# Fitting a nanobody to a Legionellales thioredoxin

This site on a thioredoxin from Legionellales puts two kinds of chemistry side by side. Acidic side chains on and near its helices border a nonpolar patch of phenylalanine, valine and methionine. A binder has to cover the nonpolar surface without leaving the neighbouring carboxylates short of water or polar partners.

Target sequence: MLFLTESNFDEVVHSTECLLIEFSAAWCGPCKAYEQVLAACEKAFPNFTFAQIDIEEEFGLAEEFQVRSVPATMIIRNSVVVCMETGALTQSALTELLEQASLLDVSQLPR

Starting nanobody (VHH) sequence: DVQLVESGGGLVQPGGSLRLSCAASESLSDIPLIAWYRQGPGEQRELVAVISSKGRTFYADSVKGRFTISRDNAKNMVYLLMSNLRPEDTAVYYCNRFGEEPWGQGTQVTVSS

The predicted pose of the binder on its target:
């Protein structure tokens, strides 16, 4: 899983066609269980790059996107934010979001 | 609830420019992502541009290089500067908190000779 920081965020976003970002923290118990869900989905969706932002080390990014609870998931397709969800998603819910993000024109995705 | 109200639309010739405005009823600094969407006749609403609370911008491929989204937190305003307009940019334009309901009435942009 790729780690995003202030220094590489824009480069990764602009160079990656399908990007999932988890906002996480070392003290977050639910984040550890969620990372198992992310690992399973990463294997199922090899066209997605899975990345993580540590909200304690990257407080500027956390503040910018106003992430107030972890875990949180942000999906970016072709440099456009298409999904922002709070909480640990189930594997089935995350799979459904990734399928939708993979198949749809990002300009036409519903909220 | 923050209310977002669109304005600034109109009739413009191809190649022309318009600046759309989005006025917020409350502080924009508490809204992480604000987006402009558009919906052409008989089409589904599509995402055009997104701006973060610190001014990071995201654009749909169809408008890159022609449209500029910006925000002024002191005035609680978000703007969409549209340049080099084409007939296919004709649509009702909406600003919203990243696809959340309710949607405003929008502002009509018509690009026609």
């Amino acid at each position: 899983m790729l780690f995003l920081t202030e220094s590489n965020f824009d480069e990764v976003v602009h160079s990656t066609e399908c990007l999932l970002i988890e906002f996480s923290a070392a003290w977050c118990g639910p984040c550890k269980a969620y990372e198992q869900v992310l690992a399973a989905c990463e294997k199922a969706f090899p066209n997605f790059t899975f990345a993580q932002i540590d909200i304690e080390e990257e407080f500027g990014l956390a503040e910018e996107f106003q992430v107030r609870s972890v875990p949180a998931t942000m999906i970016i397709r072709n440099s456009v934010v298409v999904c922002m969800e709070t909480g640990a998603l189930t594997q089935s819910a995350l799979t459904e979001l990734l399928e939708q993000a993979s198949l749809l024109d990002v300009s036409q995705l519903p909220r | 609830d923050v209310q977002l109200v669109e304005s600034g639309g109109g009739l413009v010739q191809p190649g022309g420019s318009l600046r759309l405005s989005c006025a917020a009823s409350e502080s924009l600094s508490d809204i992480p992502l604000i987006a402009w969407y558009r919906q052409g006749p008989g089409e589904q609403r599509e995402l055009v541009a997104v701006i973060s609370s610190k001014g990071r911008t995201f654009y749909a491929d169809s408008v890159k290089g022609r449209f500029t989204i910006s925000r002024d937190n002191a005035k609680n305003m978000v703007y969409l500067l549209m340049s080099n307009l084409r007939p296919e940019d004709t649509a009702v334009y909406y600003c919203n908190r990243f696809g959340e309901e309710p949607w405003g009435q929008g502002t009509q942009v018509t690009v026609s000779s």

Numbering runs sequentially along each chain, with no antibody scheme applied. Every structure and binding outcome here is computed, and none comes from an experiment. The starting nanobody, which is the first running best, has no reliable predicted placement on the target.

## 1. S29N, P32F and F98W

With S29N and P32F in CDR1 and F98W in CDR3, the design is expected to be a weaker binder than the running best. All three changes add bulk, and the second also removes proline's backbone restraint. Neither version docks convincingly, so contacts cannot say which change is responsible.

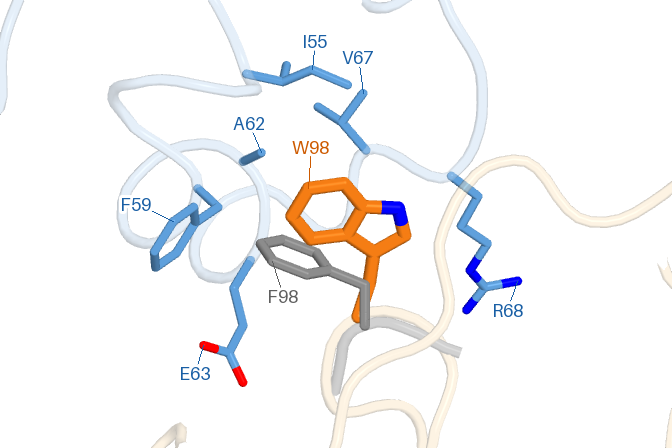
F98W near target Phe59, Glu63 and Val67, with the old binder laid onto the new pose, the old side chain gray, the new one orange and target residues blue. Only one of the repeated predictions is pictured each time, with dashes for its possible hydrogen bonds; the text goes by what most predictions agree on, which may be fewer bonds.

## 2. S52N

S52N, in CDR2, is expected to reduce affinity. A small hydroxyl side chain gives way to a longer amide with different hydrogen-bonding geometry. The placement is uncertain before and after, so no particular clash can be blamed. Ser52 stays in the binder.

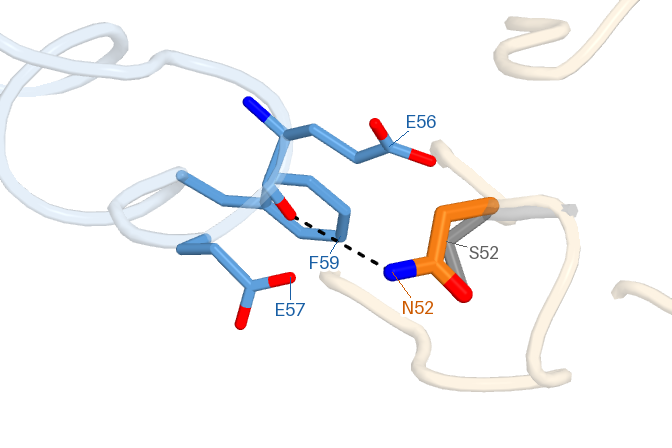
S52N near target Glu56, Glu57 and Phe59, with the old binder laid onto the new pose.

## 3. F58Y

The design carrying F58Y in CDR2 is predicted to bind more weakly. Tyrosine keeps the ring and adds a hydroxyl, which is costly to bury without a partner. Whether that happens here is unknown, since the model settles on no trustworthy complex.

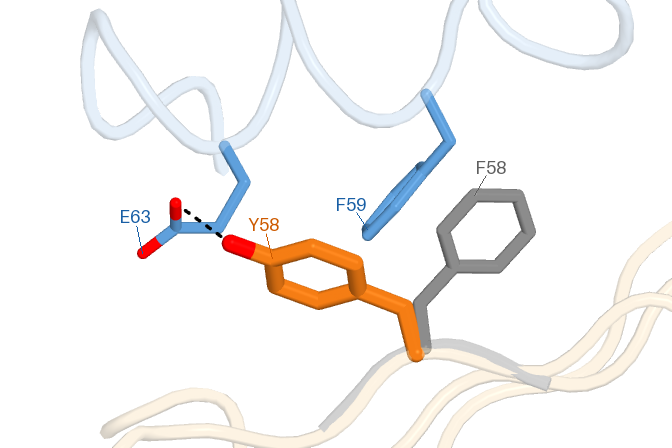
F58Y near target Phe59 and Glu63, with the old binder superposed on the new pose.

## 4. P32L, F58Y and Y59F

Combining P32L in CDR1 with F58Y and Y59F in CDR2 gives a design that is inferior by the score. In effect, a hydroxyl moves from one CDR2 ring to its neighbour while CDR1 loses a rigid residue. F58Y is already unfavourable alone and may contribute, but there are no dependable contacts to separate the three changes.

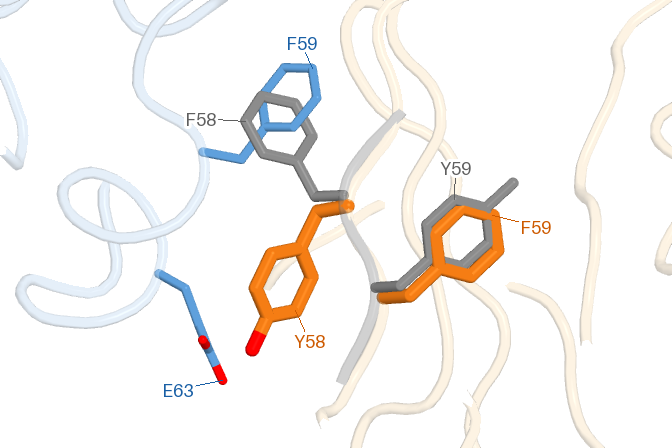
F58Y and Y59F near target Phe59 and Glu63, with the old binder laid onto the new pose.

## 5. R56V, F58Y and F98L

Together, R56V and F58Y in CDR2 and F98L in CDR3 are expected to hurt. The binder loses a positive charge, gains a ring hydroxyl and trades an aromatic side chain for an aliphatic one. Its position on the target remains unresolved, and the result judges only the combination.

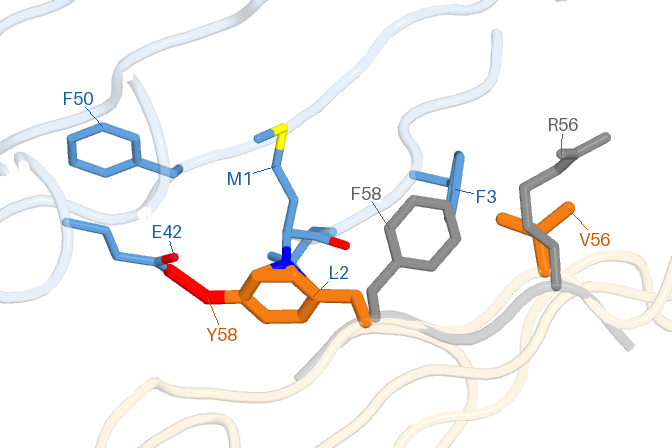
F58Y and R56V near target Leu2, Phe3, Glu42 and Phe50, with the old binder overlaid on the new pose.

## 6. F58W

F58W is expected to make the nanobody a weaker binder. Tryptophan, like tyrosine, enlarges this CDR2 side chain and adds a hydrogen-bond donor. The two single changes suggest that the plain phenyl ring suits the position better, though no reliable structure backs that inference.

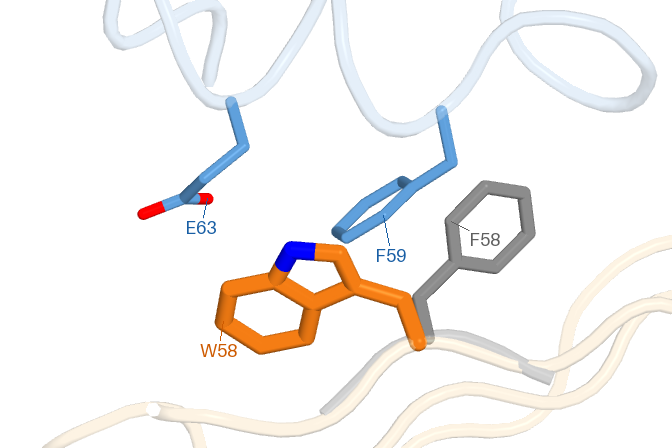
F58W near target Phe59 and Glu63, with the old binder laid onto the new pose.

## 7. K54R

With K54R in CDR2, the nanobody is predicted to bind more weakly. The positive charge survives, but a broad, flat guanidinium replaces a compact ammonium group. Shape may therefore matter as well as charge, although the docking is too uncertain to show how.

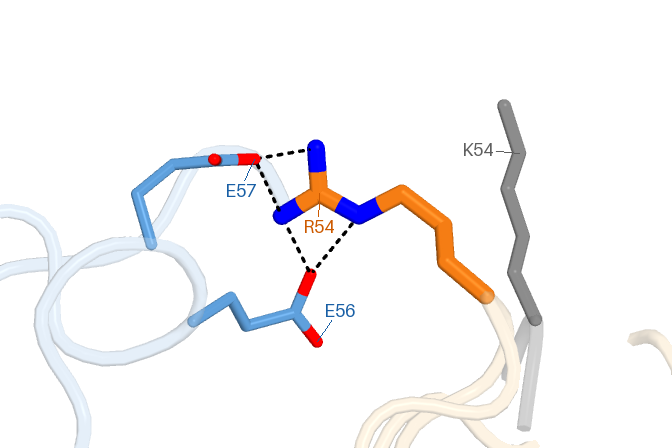
K54R near target Glu56 and Glu57, with the old binder superposed on the new pose.

## 8. L28I

L28I, in CDR1, leaves predicted affinity about where it is. The change moves a branch closer to the backbone while preserving size and nonpolar character. The binder still finds no definite placement, and the starting sequence remains the running best.

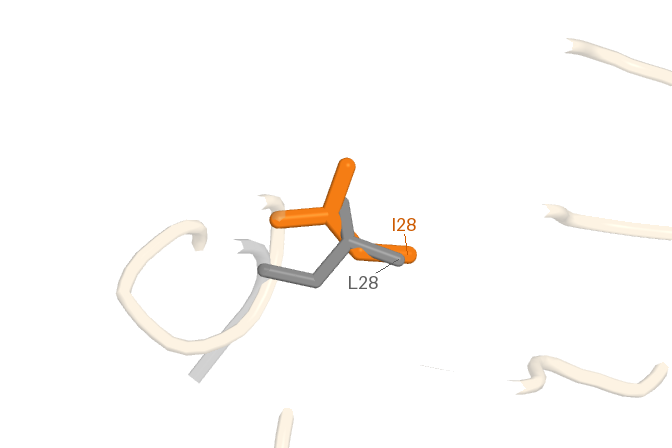
L28I, with no target residue close enough to be drawn.

## 9. I31L, S53K and F58A

I31L in CDR1, with S53K and F58A in CDR2, is expected to reduce affinity. The first change is conservative, the second adds a long cationic side chain and the third cuts an aromatic side chain back to a methyl group. The outcome fits a preference for binder Phe58, but no change is isolated and the contacts are too doubtful to help.

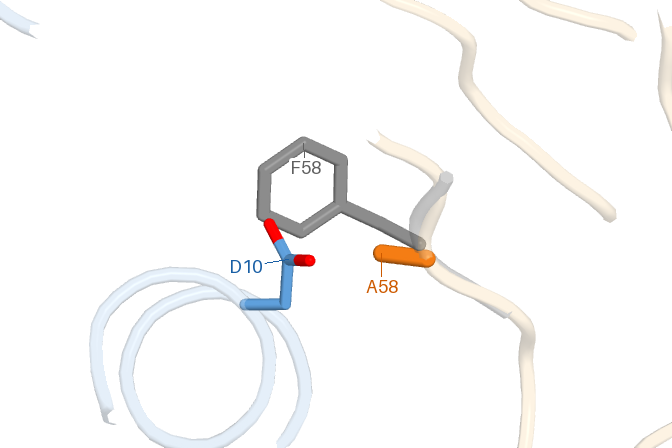
F58A near target Asp10, with the old binder laid onto the new pose.

## 10. S52G

The S52G design is inferior to the running best by the score. Glycine removes the side chain and gives the CDR2 backbone more freedom. Taken with S52N, this hints that the position prefers a small side chain to a larger one or none, though neither design yields a credible complex.

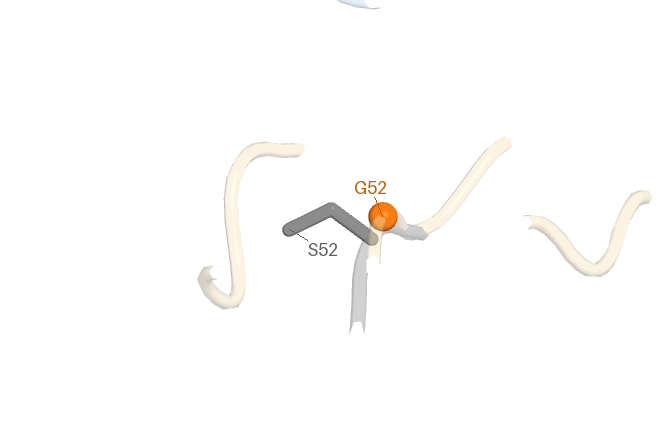
S52G, with the old binder overlaid on the new pose and no target residue near enough to draw.

## 11. R56K

R56K, in CDR2, is expected to hurt binding. Lysine keeps the charge but has less reach and cannot make arginine's paired hydrogen bonds to a carboxylate. That could matter against an acidic target, but the unsettled placement identifies no partner. The starting sequence is still the running best.

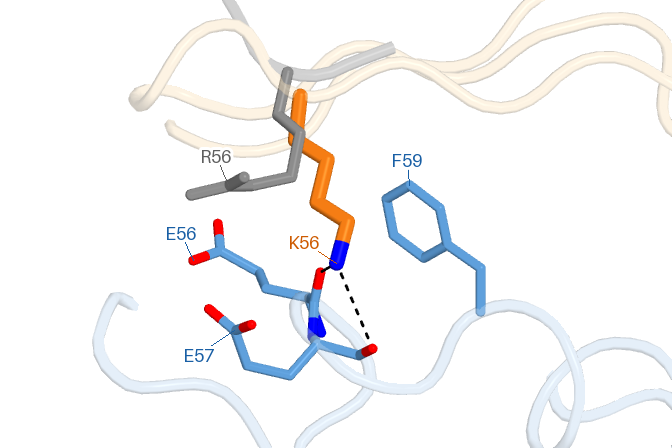
R56K near target Glu56, Glu57 and Phe59, with the old binder laid onto the new pose.

## 12. F98L

With F98L alone in CDR3, the design is predicted to bind far more tightly, and it becomes the running best. Where the Phe98 version has no reliable placement, binder Leu98 rests against Val81 and Cys83 on a strand of the target.

Leucine is smaller than phenylalanine and is branched instead of flat, so it plausibly fits among these short nonpolar side chains where a rigid ring cannot. The loss in design 1, which includes the still larger Trp98, is compatible with this reading. Design 5 also contains F98L and loses, so adding R56V and F58Y more than cancels the benefit. A useful change can be hidden by the changes made alongside it.

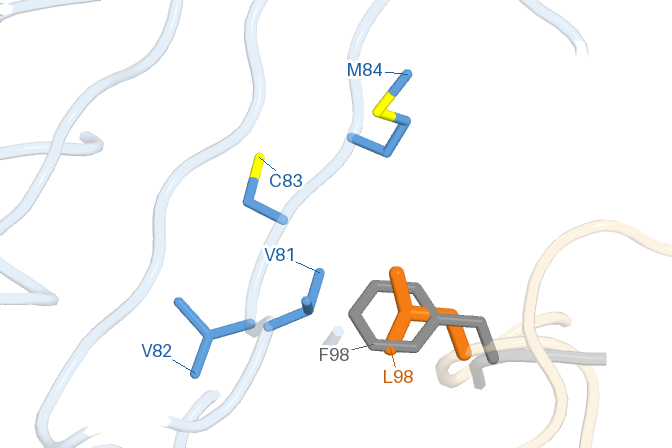
F98L beside target Val81, Val82, Cys83 and Met84.

## 13. Y59M

Y59M, in CDR2, is expected to enhance affinity and joins F98L in the running best. Binder Tyr59 only grazes target Asn78, Ser79 and Val80, where a loop runs into the strand, and Met59 makes the same glancing contacts. A flexible thioether may be easier to accommodate at this edge than a phenol ring, but the contacts do not explain the gain.

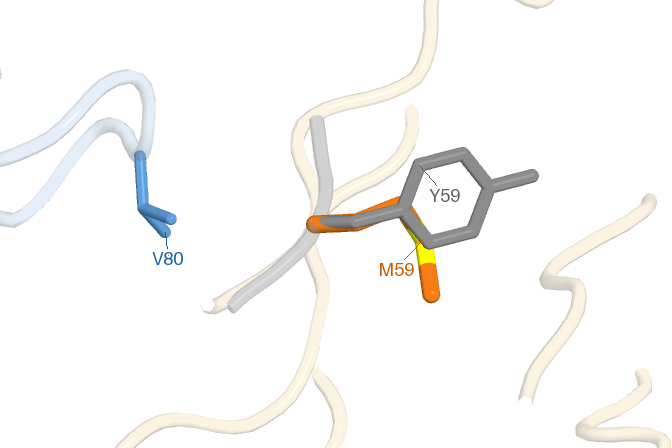
Y59M beside target Val80.

## 14. I34V

I34V, in CDR1, is expected to make little difference to binding. Neither isoleucine nor valine holds a consistent contact with the target, so trimming one carbon apparently takes nothing from the interface. The running best keeps Ile34.

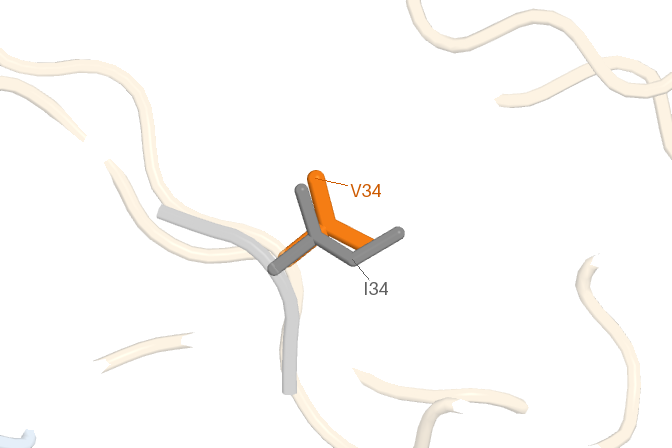
I34V, with no target residue close enough to be drawn.

## 15. D30G

The design with D30G in CDR1 is about level with the running best by the score and does not replace it. Binder Asp30 just brushes target Gln66, as does Gly30. The carboxylate seems to contribute little here, and removing a negative charge brings no evident benefit by itself, even against an acidic target.

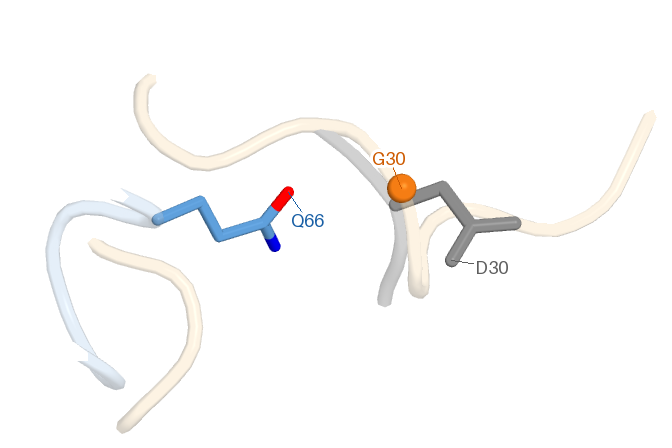
D30G beside target Gln66.

## 16. D30G, I34V and S52A

Combining D30G and I34V in CDR1 with S52A in CDR2 gives a design that is expected to be a stronger binder, and all three changes enter the running best. Binder position 30 still only skims target Gln66, and position 34 still has no lasting contact.

The contacts shift in CDR2. Binder Ser52 lies against target Glu64 and hydrogen-bonds to it, whereas Ala52 gives up that bond and sits against both Glu64 and Phe65. Next door, binder Ser53 gains a hydrogen bond to the backbone of target Glu63, a backbone-to-backbone bond with Glu64 and contact with Gln66. Binder Lys54 loses its hydrogen bond to the backbone of target Gly60.

A reasonable inference is that alanine's methyl group suits the target's Phe65 ring and lets the loop settle against the helix. Asparagine may be too large and polar for this, and glycine has no side chain to offer, although both are tested only on the starting sequence. Since D30G and I34V are each neutral alone, S52A is the likeliest contributor, but it is never tested by itself and the gain may need the combination.

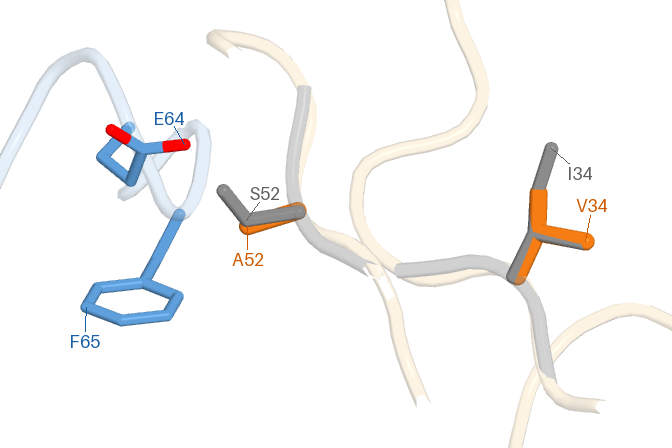
S52A and I34V, with target Glu64 and Phe65.

## 17. E101G

E101G, in CDR3, is expected neither to help nor to hurt appreciably, and it is not carried forward. Neither Glu101 nor Gly101 of the binder stays in touch with the target. As with D30G, deleting an acidic side chain outside the main contact area has little predicted effect.

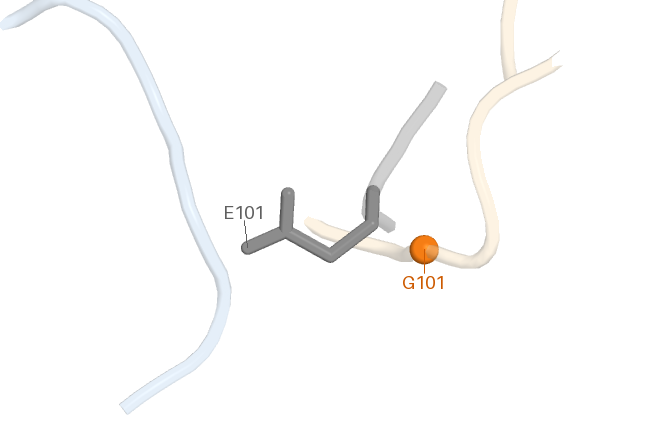
E101G, with no target residue near enough to draw.

## The best design and what the target asks for

Design 16 is the best overall, carrying D30G, I34V, S52A, Y59M and F98L. It is predicted to bind far more tightly than the starting nanobody, and its interface is modelled with confidence.

Final sequence: DVQLVESGGGLVQPGGSLRLSCAASESLSGIPLVAWYRQGPGEQRELVAVIASKGRTFMADSVKGRFTISRDNAKNMVYLLMSNLRPEDTAVYYCNRLGEEPWGQGTQVTVSS

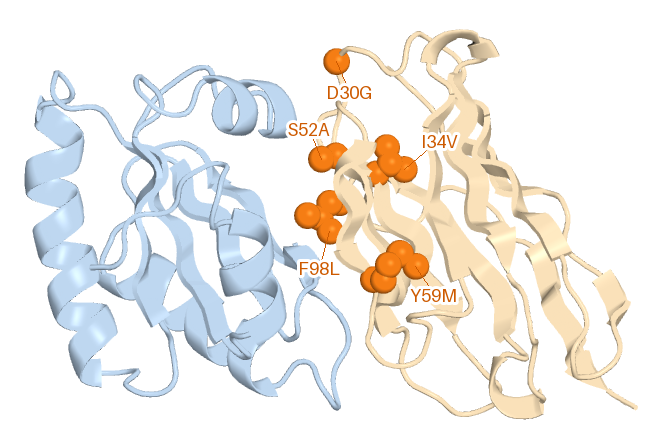
The whole final complex, with the target pale blue, the binder pale orange and the side chains that differ from the start as orange spheres.

On the nonpolar patch, the predictions favor hydrophobic side chains of matching size. The clearest preference is for leucine over phenylalanine at binder position 98, which meets target Val81 and Val82 in the final complex. Binder Phe58 spans the helices and the strand region, contacting target Phe9, Val13, Phe65, Ser79, Val80 and Val81. Binder Pro32 and Leu33 also cover target Phe65 and reach Gln66 and Met84 respectively, while framework Leu47 lies on target Val80 and Val82. At the rim, methionine is favored over tyrosine at binder position 59, for reasons that remain unclear.

On the acidic side, the predictions favor a CDR2 that supplies positive charges and backbone hydrogen bonds. Binder Arg56 forms salt bridges with target Glu6 and Asp10, and binder Lys54 pairs with target Glu63. The binder's backbone from Ser53 through Arg56 hydrogen-bonds to target Glu64, with the small Ala52 tucked alongside. In CDR1, Ser29 adds a backbone hydrogen bond to target Gln66.

The predictions argue against an aromatic ring at binder position 98, tyrosine or tryptophan at 58, asparagine or glycine at 52, and exchanging lysine and arginine at 54 or 56. Most of these cautions come from designs with uncertain placement, so their structural causes are unproven. The favored binder keeps Lys54, Arg56 and Phe58, with a small side chain at 52 and leucine at 98.